The target is a toxin from Eggerthellaceae, possibly a single domain of the full protein, and the binder is a nanobody.

Target sequence: MDRVEVNPRIARRHPEIRADDVLHAWRNAIMLVERSADEAPDSLLVAVGFDSRGRLLEMVAVSTGIDSVHVFHAMTPPSKKTMKEMRWVR

Starting nanobody: QVQLQESGGGLVQPGGSLRLSCAASGSISSALALGWYRQAPGKQRELVAAIFSGGYTLYADSVKGRFTISRDNAKNTVYLQMNSLKPEDTAVYYCTAYFEEDKGLYWGQGTQVTVSS

Structure prediction before any mutation:
Amino acid sequence: MDRVEVNPRIARRHPEIRADDVLHAWRNAIMLVERSADEAPDSLLVAVGFDSRGRLLEMVAVSTGIDSVHVFHAMTPPSKKTMKEMRWVR
Amino acid sequence: QVQLQESGGGLVQPGGSLRLSCAASGSISSALALGWYRQAPGKQRELVAAIFSGGYTLYADSVKGRFTISRDNAKNTVYLQMNSLKPEDTAVYYCTAYFEEDKGLYWGQGTQVTVSS
């Protein structure tokens, strides 16, 4: 992923999460899940990663091109559902 | 549990217009993202337009200036106004919704749009 855009709604809804926090966490993600290999693999991406301040962020993005994404949702800490999914990803 | 049903597809001549509707079985007011994807035969599904919580919109470059996404929360409906249609817009169009609490992307069954003379 060479191009990462961060939707300004994230910082407006979550002032504690800045665009640079999301960029760092995305580029250093410890989990990245695409929606289906048999469907449209570029439809939705869910990622978890640590930002430069040590917080674990959950992020959701849409693919906007071959090597580009638009992150429209971020939260810290990750949801309980996402944490359970992380335990299943090995 | 939200179900999405598209309508408004059909056959139209180049340069024509269509308005797609997507009726949701539940409230869309809390959706973080609502969108339209399309898939032409032999191609991967691609994002056409999205509208996010807060009113931000995103369009594929190929449809900017011709397509408009909108929502009517009172009717639980998402729209895609398609103007100046071209043969390359021919595809099955899918409505989608993302809700924070469900952490999943809901999909409709699709509606066919065919642009041909």

The site centres on strands carrying the target's Leu44, Val60, Val62, His70, Phe72 and His73. Around them lie helical Arg9, Arg12 and Arg13, and loop residues including Asn7 and Pro41 to Ser43. Numbering is sequential along each chain and follows no antibody scheme.

Every structure and binding outcome here comes from computation, with no experimental measurement behind it. Each candidate is built on and compared with the reference, the best design so far. That is initially the starting nanobody, which the model cannot place reliably on the toxin.

Y56R, in CDR2, underperforms in silico. It swaps an aromatic ring for a long, positive side chain, but neither version docks convincingly, so no contact explains the difference.

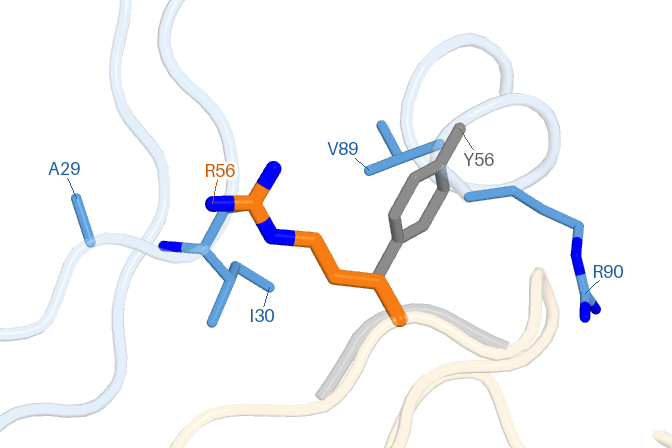
Y56R with target Ala29, Ile30, Val89 and Arg90, the old binder laid onto the new pose; the old side chain is gray, the new one orange and target residues blue. Only one of the repeated predictions is pictured each time, with dashes for its possible hydrogen bonds; the text counts only contacts that most of the models share.

With L32E + E100L, predicted affinity falls. CDR1 gains an acid and CDR3 loses one. The pose remains uncertain, and the two effects cannot be separated.

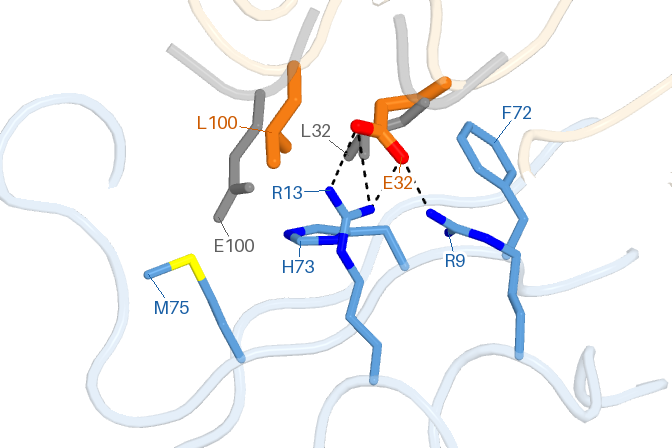
L32E + E100L with target Arg9, Arg13, Phe72, His73 and Met75.

Y56A + Y98I makes the modelled interaction weaker. Aromatic rings in CDR2 and CDR3 give way to smaller aliphatic groups, again without a dependable pose to interpret.

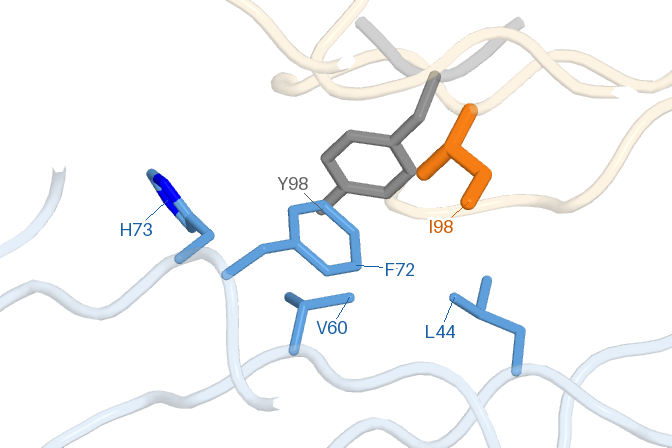
Y98I with target Leu44, Val60, Phe72 and His73.

Y56T + K103R outperforms in silico and becomes the reference. A defined pose now appears, with the binder's Thr56 hydrogen bonding to target Asn7. In CDR3, Arg103 forms a salt bridge with the target's Glu58, hydrogen bonds to Thr82 and rests against Lys81, though it also approaches the like-charged Arg35. Both new side chains find polar partners, so neither can take sole credit.

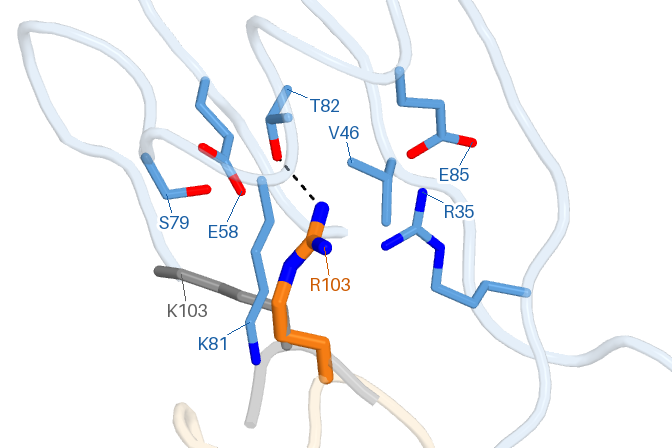
K103R with target Arg35, Glu58, Lys81 and Thr82.

Predicted affinity falls sharply with F52I. In the reference, Phe52 of CDR2 lies against the target's His70 and Phe72; with isoleucine, the model no longer settles on a pose. Both side chains are hydrophobic, which suggests that the flat ring is what suits this aromatic patch.

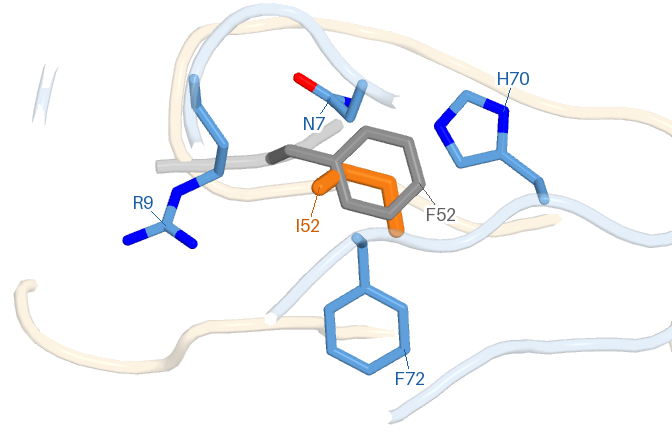
F52I with target Asn7, Arg9, His70 and Phe72.

L58F gives a much weaker modelled interaction. Leu58, also in CDR2, sits against target Thr64 and His70, and phenylalanine leaves the placement unreliable. A larger, stiffer side chain may not fit there.

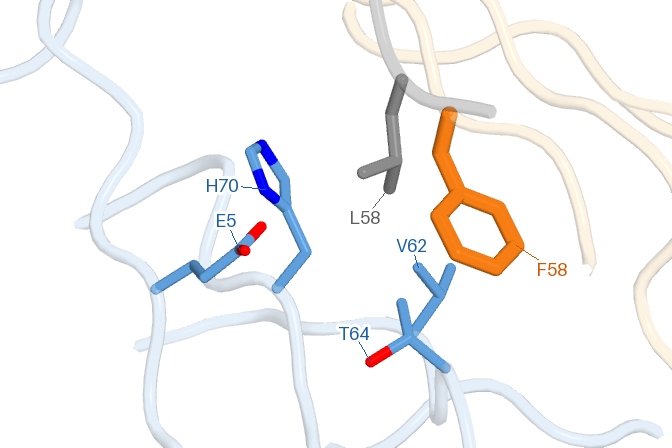
L58F with target Glu5, Val62, Thr64 and His70.

For S53E, predicted affinity is far higher, and the change is carried forward. Ser53 in CDR2 touches target Arg9 and makes a backbone hydrogen bond with it. Glutamate drops that bond but keeps the packing and forms salt bridges with Arg9 and Arg13. Its charge and reach appear well matched to this basic helix.

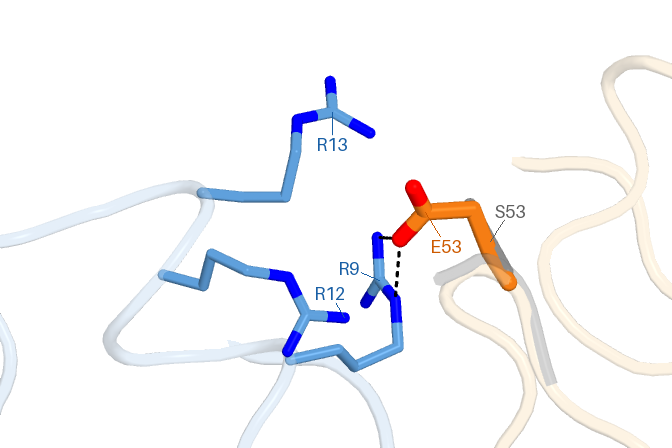
S53E with target Arg9, Arg12 and Arg13.

F52I + T56Y underperforms heavily in silico. Ile52 still touches target Phe72 but loses His70. Tyr56 spreads over Asn7, Pro8 and Arg9, without threonine's hydrogen bond to Asn7. Elsewhere, binder Leu32 leaves Phe72, Leu58 leaves Thr64, and Glu100 loses its hydrogen bond to His73. The result agrees with F52I alone, although tyrosine may contribute.

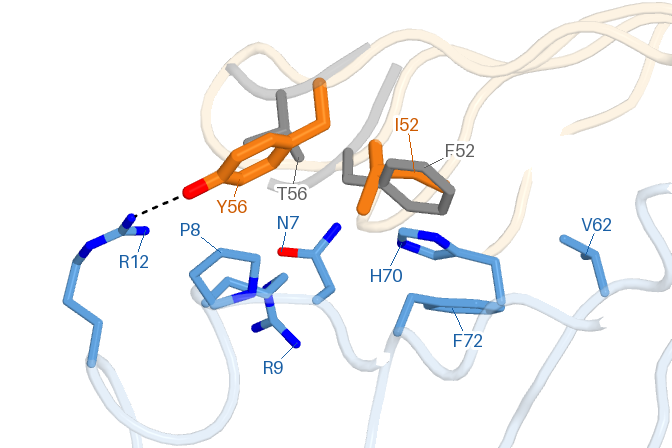
F52I + T56Y with target Asn7, Pro8, Arg9, His70 and Phe72.

A33M raises predicted affinity, giving a new reference. Alanine at this CDR1 position reaches only target Phe72, whereas methionine also extends to Val62. Binder Leu32 gains contact with Arg9, while Glu100 gives up its hydrogen bond to His73. The long, flexible side chain probably fills hydrophobic space that alanine leaves open.

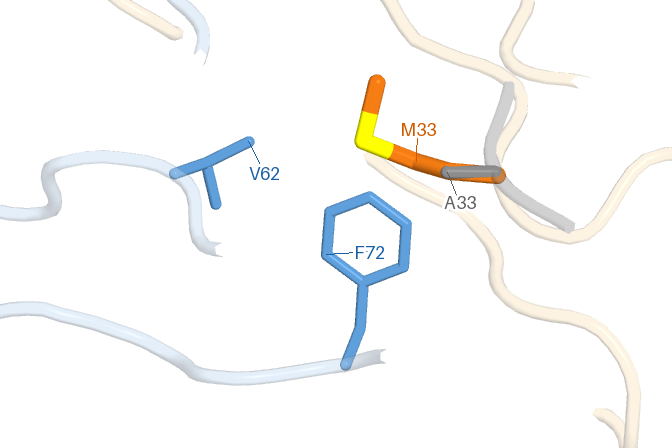
A33M with target Val62 and Phe72.

The modelled interaction gets far weaker with M33V + Y98L. In the reference, Met33 covers target Val62 and Phe72, and Tyr98 covers Leu44, Val60 and Phe72. With both shortened, no trustworthy pose remains. Lost hydrophobic coverage is a plausible cause, but each change's share is unknown.

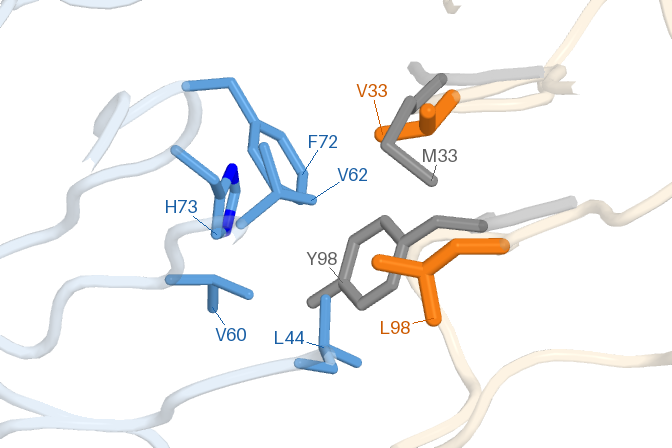
M33V + Y98L with target Leu44, Val60, Val62 and Phe72.

E53S + T56Y lowers predicted affinity. Ser53 stays against target Arg9, but the salt bridges to Arg9 and Arg13 disappear. Tyr56 trades the Asn7 hydrogen bond for contact with Pro8 and Arg9, and binder Arg103 picks up a hydrogen bond to Thr82. Given the earlier S53E result, the missing charge is a likely contributor.

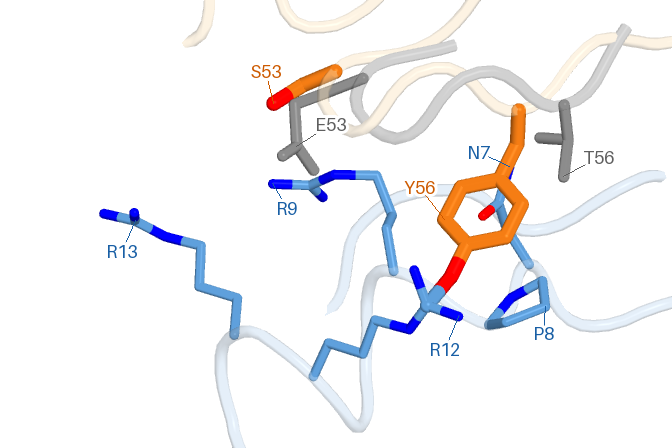
E53S + T56Y with target Asn7, Pro8, Arg9 and Arg13.

Y98Q leaves predicted affinity much lower. Glutamine still meets target Leu44 and Phe72 but misses Val60. Binder Leu32 also separates from Arg9 and Phe72, and Glu100 from His73. A polar amide seems a poor substitute for a broad ring on this nonpolar surface, and the ring may help seat its neighbours.

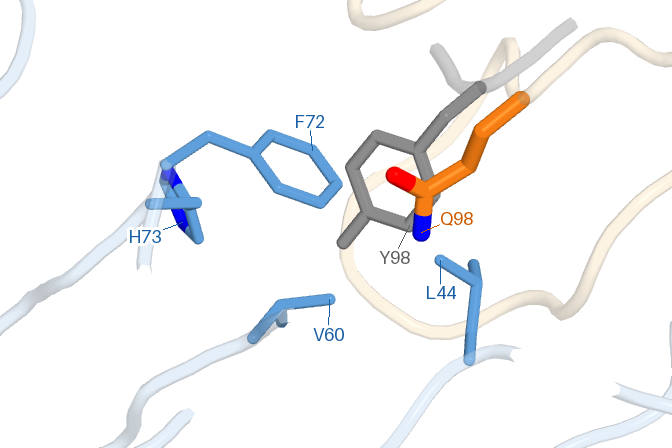
Y98Q with target Leu44, Val60, Phe72 and His73.

Y98I + Y106L underperforms in silico. Like glutamine, Ile98 keeps target Leu44 and Phe72 but loses Val60, and binder Leu32 slips from Arg9. Position 106 of CDR3 makes no lasting target contact with either side chain. This points toward position 98, though an indirect effect of Leu106 remains possible. The loss is smaller than with glutamine, perhaps because isoleucine is hydrophobic.

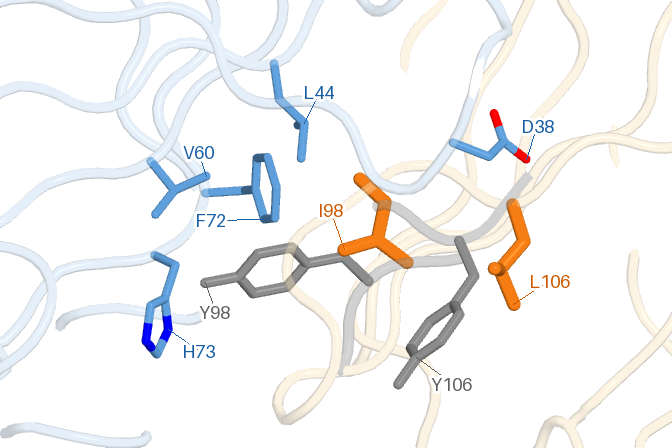
Y98I + Y106L with target Leu44, Val60, Phe72 and His73.

With T56M, predicted affinity is essentially unchanged, and the reference keeps threonine. Methionine gives up the hydrogen bond to target Asn7 and leans on Pro8 and His70 instead. Nonpolar contact apparently compensates, so that bond looks dispensable.

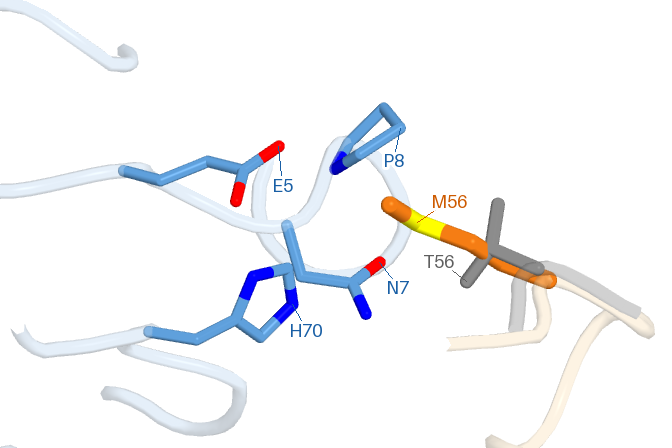
T56M with target Asn7, Pro8 and His70.

Under L32Y, the modelled interaction gets weaker. Tyrosine retains leucine's contacts with target Arg9, Phe72 and His73 and adds Arg13, so the contacts alone do not explain the decline. The ring might crowd the arginines that pair with binder Glu53.

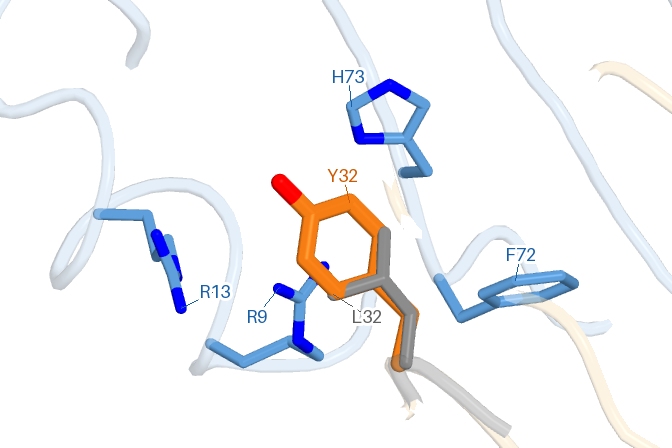
L32Y with target Arg9, Arg13, Phe72 and His73.

E53I brings a steep fall in predicted affinity. Isoleucine lies against target Arg9 and makes a backbone hydrogen bond with it, but cannot form salt bridges with Arg9 or Arg13. Binder Leu32 also loses Arg9. Both serine and isoleucine touch this arginine yet trail glutamate, which suggests that charge is what counts.

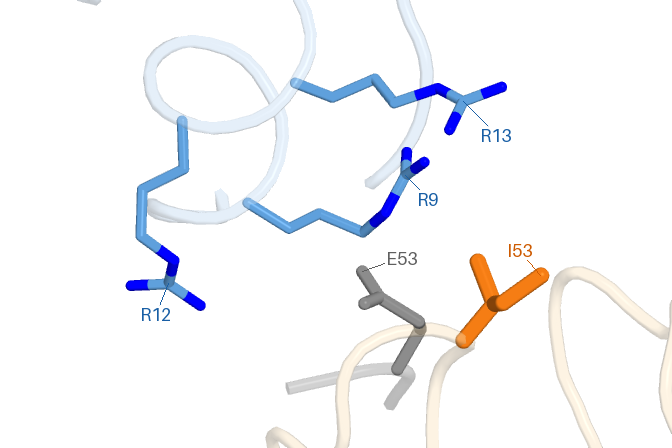
E53I with target Arg9, Arg12 and Arg13.

The best design overall carries A33M + S53E + Y56T + K103R. Its predicted affinity is far higher than that of the starting nanobody, and its modelled interface is moderately confident.

Final nanobody: QVQLQESGGGLVQPGGSLRLSCAASGSISSALMLGWYRQAPGKQRELVAAIFEGGTTLYADSVKGRFTISRDNAKNTVYLQMNSLKPEDTAVYYCTAYFEEDRGLYWGQGTQVTVSS

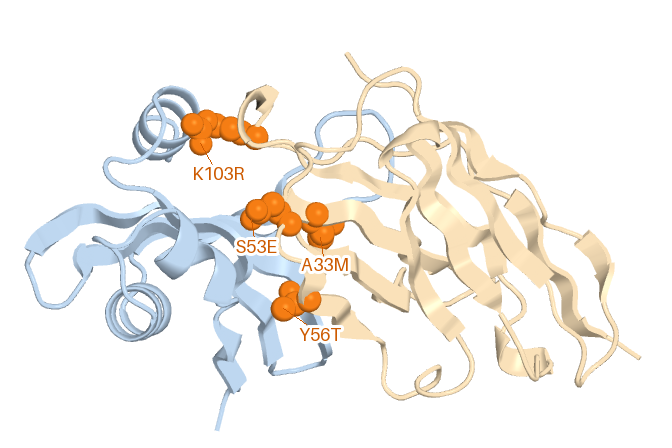
The whole final complex, with the target pale blue, the binder pale orange and side chains that differ from the start as orange spheres.

The predictions favor a binder that covers the hydrophobic surface around target Phe72 and offers an acid to the nearby helix. That means an aromatic ring at binder position 52 against His70 and Phe72, tyrosine at 98 across Leu44, Val60 and Phe72, and a long nonpolar side chain such as methionine at 33 to reach Val62. Glutamate at 53 supplies the charge for Arg9 and Arg13.

Leucine is preferred over the aromatics tried at binder positions 32 and 58, while 56 accepts either threonine or methionine. Arg103 makes no steady contact in the final model, so its own value is uncertain. Binder Glu100 touches target His73, and Leu105 touches Leu44. Framework residues also contribute, untested by any change: Tyr37 meets target Ser43, Leu47 meets Val62, and Arg45 lies along Pro41 and Asp42, hydrogen bonding to the Asp42 backbone.

On these predictions, the changes to avoid are removing the rings at 52 or 98, neutralizing 53, and putting bulky aromatics at 32 or 58.